A helical minibinder for a ParB-like nuclease domain

A surface that mixes exposed hydrocarbon with polar loops sets a binder two tasks at once. It must cover the nonpolar side chains closely, and it must repay the polar groups it buries for the water they lose. The site considered here, on a ParB-like nuclease domain protein from Escherichia coli, is such a surface, built from loops, strands and helices. All structures and binding effects below come from computation, and none is an experimental result.

Target sequence: MKKQDFKVLKTKDLYPFPDNPFHVAEDETLSELAESIKEFGIVTPIITRPKEDGNGYEVIAGQRRVRASELAGINTVPALSCP

Starting binder sequence: SREELRRRLAELQQQLLQLMQEFEEVGDRIQRRNQKMLRAIKRAIEAGADDEEVARLIRKFEESLRESEEIIEAYIARVDAIFQQIAQVEQALQ

In silico complex, binder last:
């Protein structure tokens, strides 16, 4: 298995994975996550894949963390990239 | 046949989406566990715990991070394998 590249990505460059039916519930657990992210940041990097057109990244895992970061007013997230 | 290839593609796409859904929950649990450990370290420092107690908590947190990295790496390998199979089927369908 190849080592994955670690990056800090801007949330504006993140896109949902096509046809993924998963939706982030806007509930109190999301609000609690946002408060924790404000205090500690994201400890567990999200997982992304570069978009085919080269303009941004599709989120493979970590949609809740991205949404929580936006609620916390944090515009960057740590990410690992699938090849 | 093209029908068999399309059926295989749909199966792979479903496997990928299922894996992504399962790992979203795993990633949430890992994040919450590591946050709890960081909070425990912060509380210990604020309470004036001695250096030995803080060091013990930090070592537990570091062990949790190593475990998290192994889990994430295993997930990435599984996703990458599915993407490679999808690419092969898509190429054959051209």
């Amino acid at each position: 298995m190849k080592k994955q590249d670690f990056k800090v990505l801007k949330t504006k460059d993140l896109y949902p994975f096509p046809d993924n039916p998963f939706h982030v519930a806007e509930d109190e657990t999301l609000s609690e996550l946002a408060e924790s992210i404000k205090e500690f940041g994201i400890v567990t990097p999200i997982i992304t894949r570069p978009k085919e057109d080269g303009n941004g990244y599709e989120v493979i895992a970590g949609q809740r963390r991205v949404r929580a970061s936006e609620l916390a007013g944090i515009n960057t997230v740590p990410a690992l990239s699938c090849p | 046949s093209r029908e068999e290839l399309r059926r295989r593609l749909a199966e792979l796409q479903q496997q990928l989406l299922q894996l992504m859904q399962e790992f979203e929950e795993v990633g949430d649990r890992i994040q919450r566990r590591n946050q709890k450990m960081l909070r425990a370290i912060k509380r210990a420092i604020e309470a004036g715990a001695d250096d030995e107690e803080v060091a013990r908590l930090i070592r537990k947190f570091e062990e949790s991070l190593r475990e998290s990295e192994e889990i994430i790496e295993a997930y990435i390998a599984r996703v990458d394998a599915i993407f490679q199979q999808i690419a092969q089927v898509e190429q054959a369908l051209q």

The 94-residue binder meets the target with two helices. Its first helix runs from target Phe17, past the Gly62–Arg65 segment and the loop containing Val43 and Thr44, to Phe40. Its second lies against target Ile47, Ile60 and Cys82. Every change is made in the binder, and each mutant is built from and compared with the running best, initially the starting design.

1. Together, p.Leu17Tyr, p.Gln31Met and p.Phe83Trp are predicted to diminish binding sharply. In the first helix, Gln31 hydrogen-bonds to target Thr44 and the backbone of Val43 and Thr44, whereas methionine offers only packing. Tyr17 keeps the leucine's neighbours and adds target Asp19, and Trp83, in the second helix, touches the same residues as the phenylalanine. The lost hydrogen bonds may matter, but the larger rings could also be responsible. The starting design remains the running best.

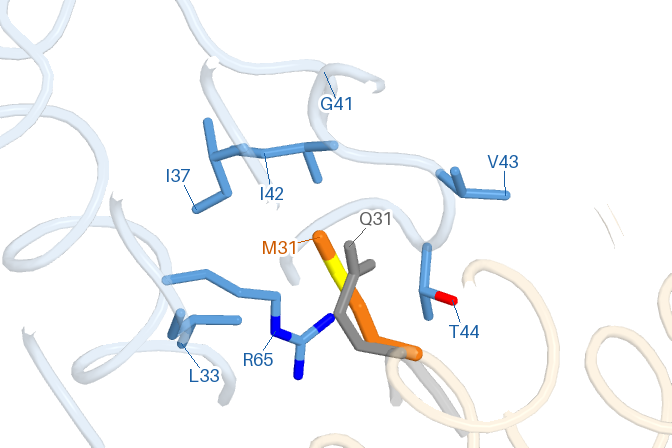
Position 31 in p.Gln31Met, near target Ile37, Ile42, Thr44 and Arg65, with the old side chain gray, the new one orange and target residues blue. In every panel, a dashed line is a polar contact in that particular model; the discussion ignores those that don't recur across predictions.

2. The pair p.Glu24Val and p.Val79Leu is predicted to diminish binding greatly, and the model cannot place this mutant with confidence. In the starting design, Glu24 of the first helix hydrogen-bonds to the backbone of target Gly62, Gln63 and Arg64, while Val79 of the second rests against Ile60 and Cys82. A valine side chain cannot accept hydrogen bonds, which suggests a cause, although no new contacts are available to confirm it. Neither change is kept.

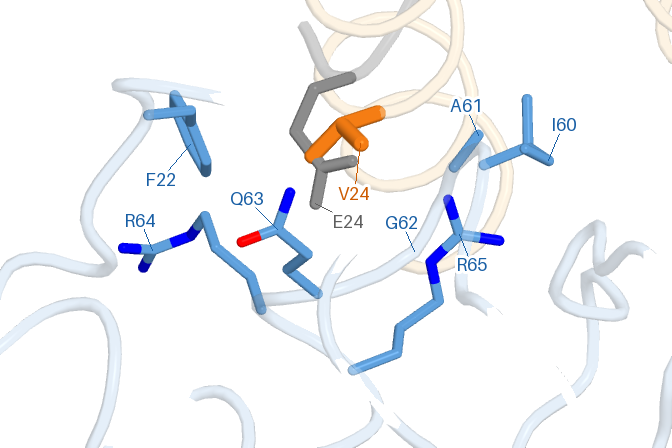
The p.Glu24Val change laid onto the earlier design's pose, beside target Phe22, Gly62, Gln63 and Arg64.

3. Combining p.Gln31Ile, p.Leu38Trp and p.Lys42His, all in the first helix, is predicted to diminish binding severely. Ile31 touches target Thr44 and Arg65 without hydrogen bonding. Trp38 spans target Phe40 and Val43, and His42 stays on Phe40 but lacks the lysine's salt bridge to Glu39. Binder Glu24 also loses part of its hold on target Gly62 and Gln63. New hydrogen bonds from binder Asn34 and Gln35 apparently fail to compensate, and the mutant is set aside.

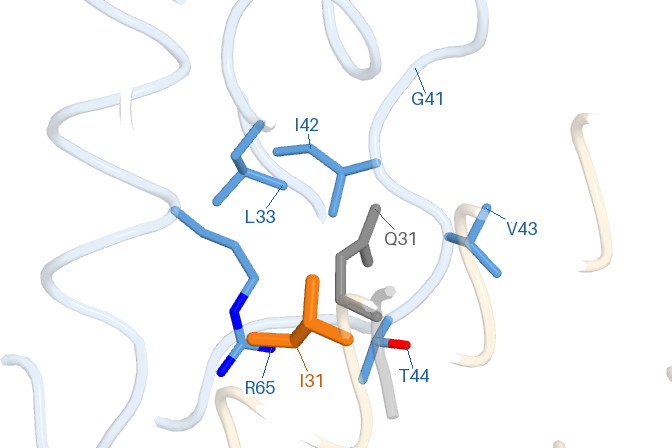
The p.Gln31Ile change among target Ile42, Val43, Thr44 and Arg65.

4. On its own, p.Gly27Thr is predicted to boost binding. Glycine, in the middle of the first helix, only grazes target Thr44 and Arg65, while threonine forms a hydrogen bond to Arg65. A small hydroxyl-bearing side chain seems to suit this gap, and replacing glycine may also steady the helix. Nearby, binder Phe23 gains contact with target Ile60 and Ala61 as binder Tyr75 loses it. This mutant becomes the running best.

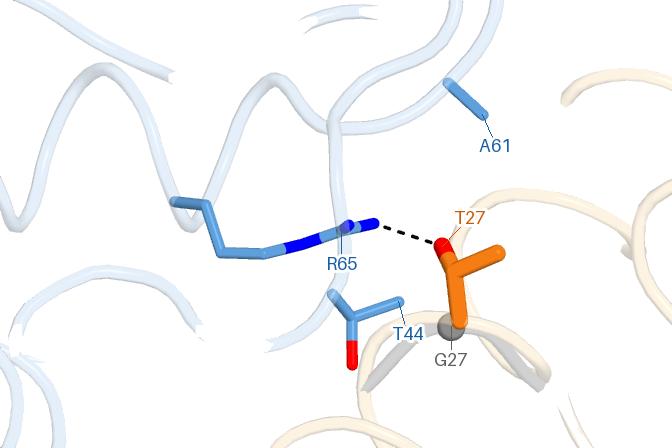
The p.Gly27Thr change with target Thr44, Ala61 and Arg65.

5. With p.Lys60Ala, predicted binding is essentially unchanged. Neither side chain at this second-helix position makes lasting contact with the target, so there is little at the interface to lose. Binder Asp80 picks up a contact with target Pro83, to no evident effect. Lys60 stays.

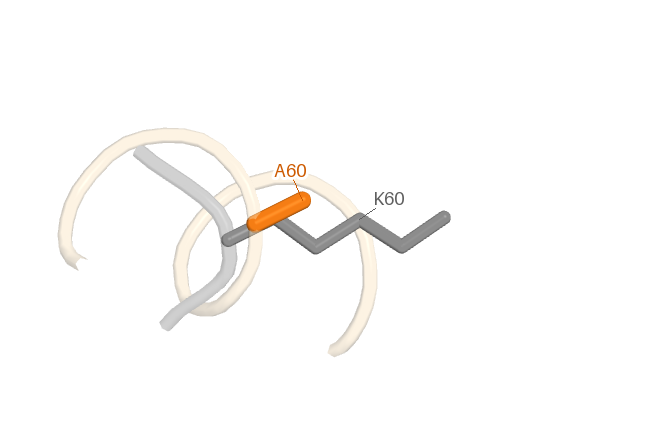
The p.Lys60Ala change, with no target residue close enough to draw.

6. The single change p.Gln31His is predicted to leave binding about the same. Histidine retains the packing against target Ile42, Val43, Thr44 and Arg65 but none of the glutamine's hydrogen bonds. Binder Gln35 gains a bond to the backbone of target Gly41, which may offset the loss. The hydrogen bonds at position 31 thus appear dispensable, at least with a polar ring in their place. The running best keeps glutamine.

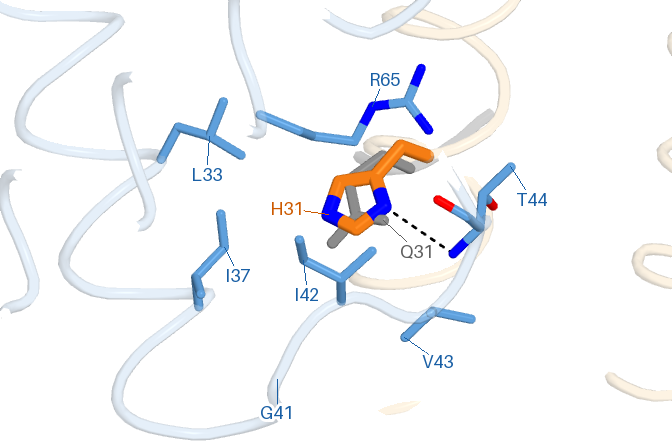
The p.Gln31His change beside target Ile42, Val43, Thr44 and Arg65.

7. A mutant carrying p.Glu24Lys, p.Leu38Arg and p.Arg39Ile is predicted to diminish binding drastically, and it docks differently. Lys24 leaves the target's Gly62–Arg64 segment for Arg49, Cys82 and Pro83. Arg38 trades the leucine's contact with target Phe40 for a salt bridge to Asp19. Ile39 has no steady partner, where arginine engaged target Ser36, Glu39 and Phe40. Disturbing two regions of the interface at once probably undoes the original placement. All three changes are discarded.

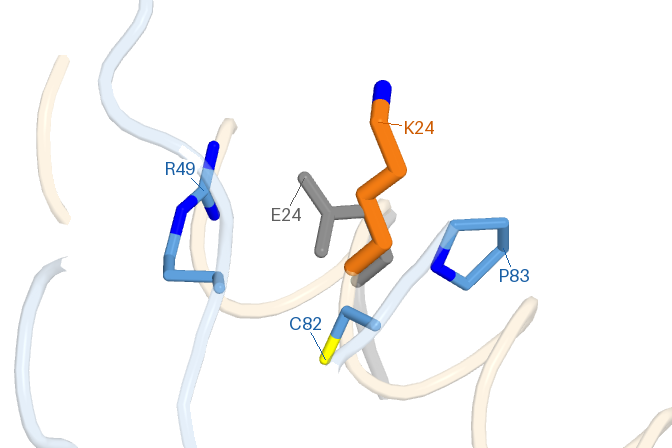
The p.Glu24Lys change near target Arg49, Cys82 and Pro83, with the old binder laid onto the new pose.

8. Pairing p.Gln31Tyr with p.Phe83Gln is predicted to diminish binding steeply and yields no reliable docked structure. Tyrosine may be too long for the space beside target Val43 and Thr44 that accommodates glutamine or histidine. Glutamine at 83, meanwhile, puts a polar amide where a ring lay against target Phe17, Arg49 and Ile60. Either explanation is plausible, and the running best stands.

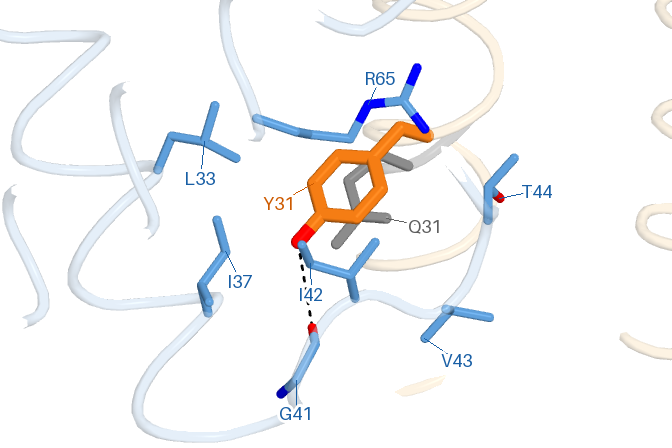
The p.Gln31Tyr change with target Ile42, Val43, Thr44 and Arg65.

9. The set p.Gln21Asn, p.Asn34Lys and p.Asp80Ser is predicted to boost binding. In the first helix, Asn34 merely touches target Val43; the longer lysine keeps that contact and hydrogen-bonds to Thr44 and the Val43 backbone. In the second, Ser80 bonds to the backbone of target Pro83, where aspartate had no steady partner. Asn21 only brushes target Phe22. The new hydrogen bonds offer a reasonable explanation, though no one change can be credited. All three enter the running best.

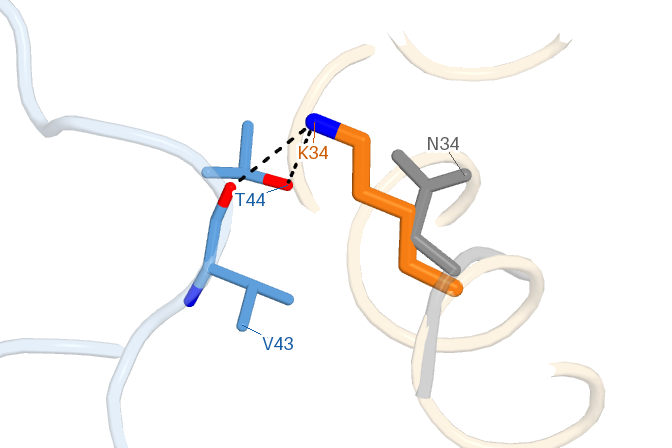
The p.Asn34Lys change next to target Val43 and Thr44.

10. Little difference in binding is predicted for p.Gln35His with p.Ile76Val. His35 gives up the glutamine's hydrogen bond to target Ser36, but bonds to the Gly41 backbone and extends to Ile37 and Phe40. The shorter Val76, in the second helix, keeps target Ile47 and Cys82 while losing Leu80. Gains and losses may cancel, or both may be small. Neither change is adopted.

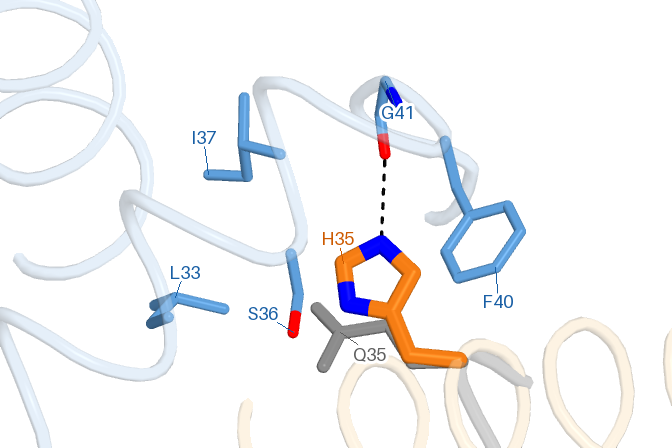
The p.Gln35His change among target Ser36, Ile37, Phe40 and Gly41.

11. Introducing p.Glu24Tyr and p.Ser80Gln is predicted to diminish binding heavily. Tyr24 leans on target Arg64 and makes none of the glutamate's backbone hydrogen bonds, so a hydroxyl on a rigid ring seems a poor stand-in for a carboxylate. Gln80 touches target Cys82 but loses the serine's bond to Pro83. Both losses may contribute, and the running best is retained.

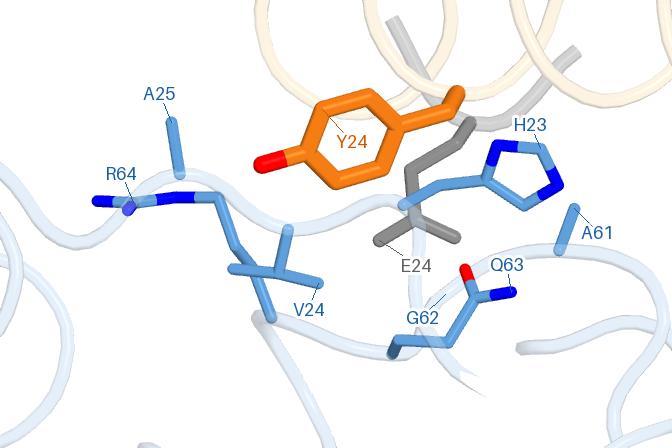
The p.Glu24Tyr change near target Gly62, Gln63 and Arg64.

12. The changes p.Glu24Leu and p.Glu73Thr are predicted to diminish binding by a wide margin. Leu24 preserves only the contact with target Phe22, leaving the Gly62–Arg64 backbone without its partner. Thr73, in the second helix, loses a hydrogen bond to target Gln4. Binder Asp28 gains a salt bridge to target Arg65, evidently too little to compensate. Position 24 is the likelier cause, given the earlier mutants that alter it. Both glutamates stay.

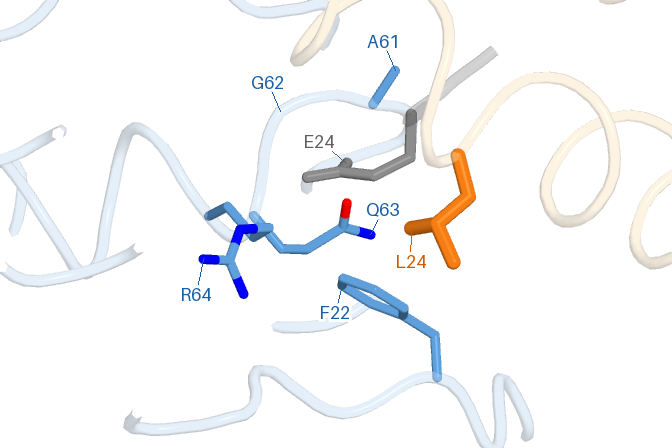
The p.Glu24Leu change beside target Phe22, Gly62, Gln63 and Arg64.

13. Made together, p.Phe23Ala and p.Gln31Glu are predicted to boost binding. Ala23, in the first helix, surrenders the ring's packing against target Ile47 and Ile60 and scarcely reaches Ala61. Glu31 keeps the glutamine's hydrogen bonds to target Val43 and Thr44 and adds packing with Ile42 and Val43. Its negative charge may suit neighbouring target Arg65, though no salt bridge is seen, and removing the ring might let the helix settle. Their separate effects are unknown, and both are carried into the running best.

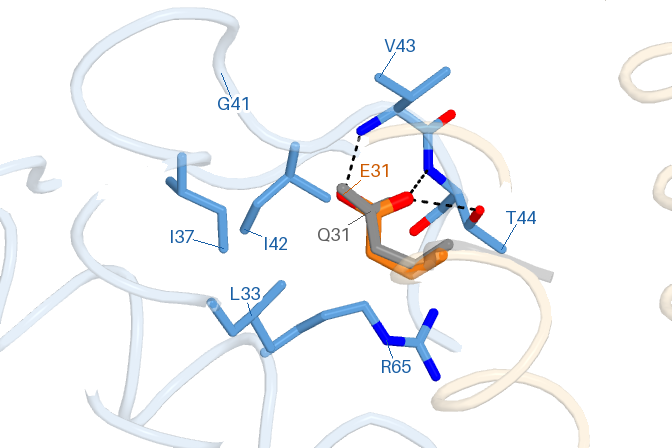
The p.Gln31Glu change among target Ile42, Val43, Thr44 and Arg65.

14. The combination of p.Glu24Lys, p.Asp28Trp and p.Gln35His is predicted to diminish binding. Lys24 hardly reaches target Ala61 and Gln63 and forms no backbone hydrogen bonds there. Trp28 exchanges a salt bridge to target Arg64 for packing against Thr29, Leu30, Leu33 and Arg64. His35 also broadens its contacts, but it was tolerated in mutant 10, so suspicion falls on the two lost carboxylates. The extra packing seems not to replace them, and the mutant is dropped.

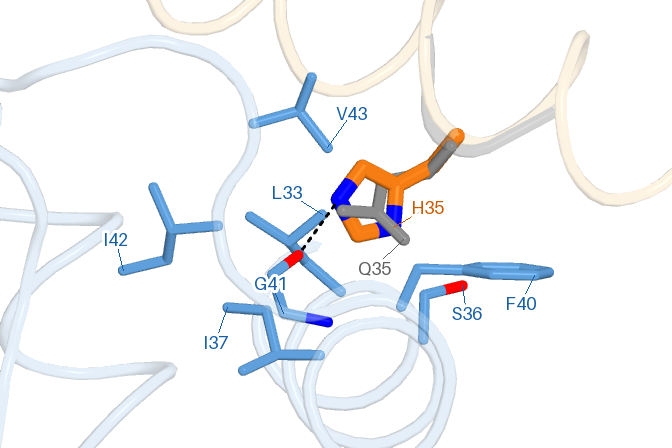
The p.Gln35His change with target Leu33, Ser36, Ile37, Phe40 and Gly41.

15. Taken alone, p.Thr27Trp is predicted to diminish binding markedly. The indole reaches target Ile47, Ala61 and Arg65 and bonds to the Pro45 backbone, but the threonine's hydrogen bond to Arg65 disappears. Binder Glu24 loses its bond to the target Arg64 backbone, and binder Ile72 and Ile76 lose contact with target Ile47 and Cys82, respectively. The large ring probably wedges the surfaces apart, gaining local contacts at its neighbours' expense. Thr27 is kept.

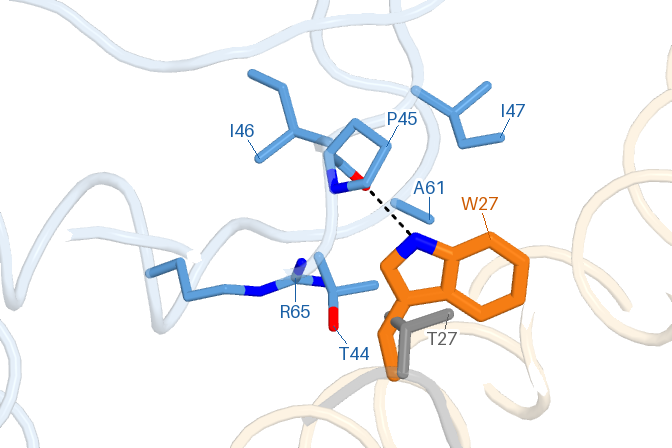
The p.Thr27Trp change near target Pro45, Ile47, Ala61 and Arg65.

16. For p.Ala23Val, the prediction is no appreciable shift in binding. Valine sits more fully against target Ala61, while elsewhere binder Phe61 loses touch with target Val43. Either small hydrophobic residue appears adequate here, and alanine remains.

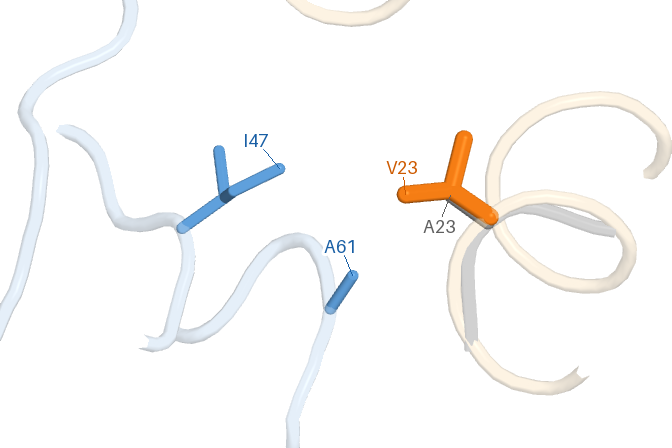
The p.Ala23Val change with target Ile47 and Ala61.

17. The change p.Met20Phe is predicted to be roughly neutral for binding. Like methionine, the ring at this first-helix position covers target Phe17 and Ile60, though it no longer touches Asn20. The patch seems to accept flexible and aromatic hydrophobic side chains alike. The running best keeps Met20.

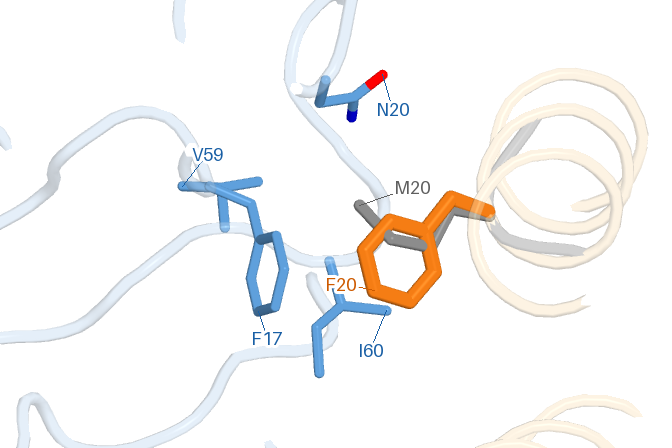
The p.Met20Phe change beside target Phe17, Asn20 and Ile60.

18. Binding is predicted to hold about steady with p.Leu16Ile and p.Phe83Leu. Ile16, in the first helix, loses the leucine's contact with target Phe17. Leu83 still meets target Phe17 and Arg49 but falls short of Ile60 and Cys82. These outer contacts seem to tolerate trimming, and position 83 apparently need not be aromatic. Neither change is carried forward.

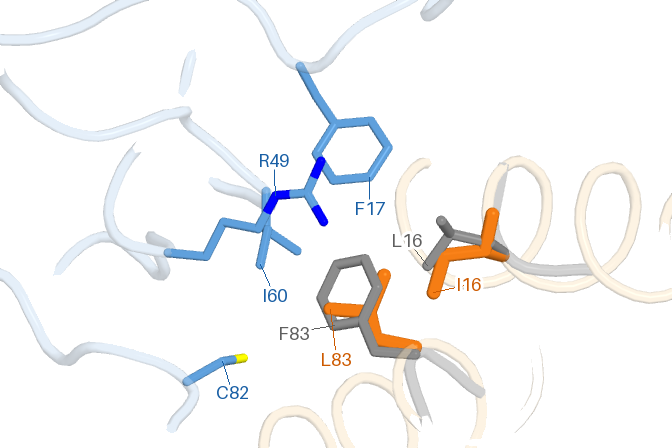
The p.Phe83Leu and p.Leu16Ile changes with target Phe17, Arg49, Ile60 and Cys82.

19. With p.Arg39Lys, binding is predicted to stay much as it is. Lysine keeps the positive charge and the contact with target Phe40 but loses the hydrogen bond to Ser36, which therefore appears to contribute little. Arg39 is retained.

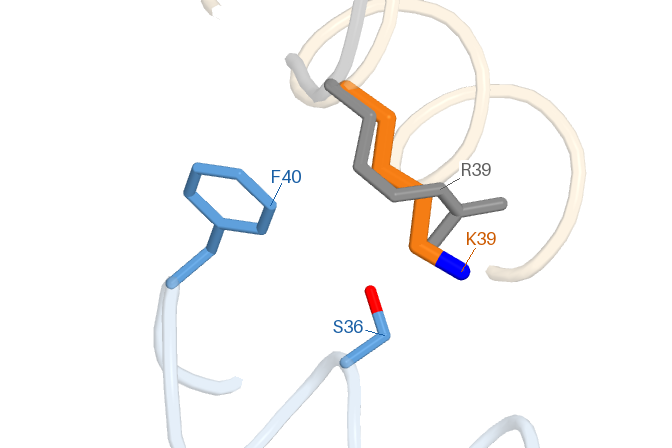
The p.Arg39Lys change next to target Ser36 and Phe40.

The overall best design is mutant 13, which carries p.Gln21Asn, p.Phe23Ala, p.Gly27Thr, p.Gln31Glu, p.Asn34Lys and p.Asp80Ser. Its interface is modelled with confidence, and it is predicted to bind far better than the starting design.

Final binder sequence: SREELRRRLAELQQQLLQLMNEAEEVTDRIERRKQKMLRAIKRAIEAGADDEEVARLIRKFEESLRESEEIIEAYIARVSAIFQQIAQVEQALQ

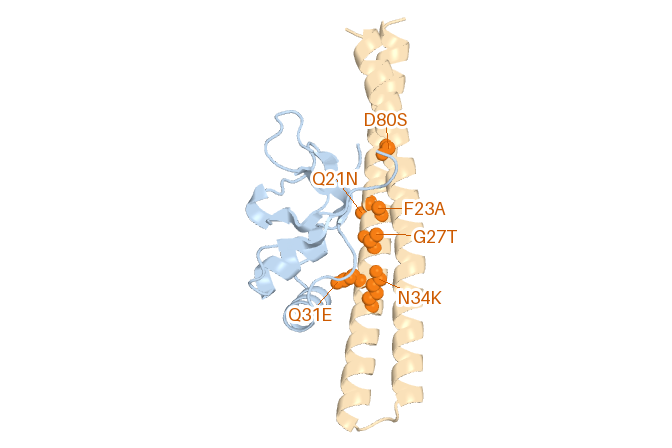
The whole final complex, with the target pale blue, the binder pale orange and the side chains that differ from the start as orange spheres.

The predictions favor a polar centre on the binder's first helix. Glu24 presents a carboxylate to the backbone of target Gly62–Arg64, and every mutant replacing it fares worse, although each also carries other changes. Position 27 favors a small partner for target Arg65, with threonine preferred to glycine or tryptophan. At the target's Val43–Thr44 loop, the favored design has Glu31 and Lys34, with glutamine or histidine also workable at 31. Asp28 and Lys42 supply salt bridges to target Arg64 and Glu39.

Around this centre, the predictions favor moderate hydrophobic cover: binder positions 20 and 83 against target Phe17 and Ile60, position 38 against Phe40, and positions 72, 76 and 79 along Ile47, Ile60 and Cys82. The conservative changes at 20, 76 and 83 are tolerated without gain, and position 23 can be small. The predictions argue against giving up the carboxylate at 24, placing a bulky ring at 27 and, less certainly, using methionine, isoleucine or tyrosine at 31. Across the site, they favor preserving the polar fit over adding bulk to reach more of the target.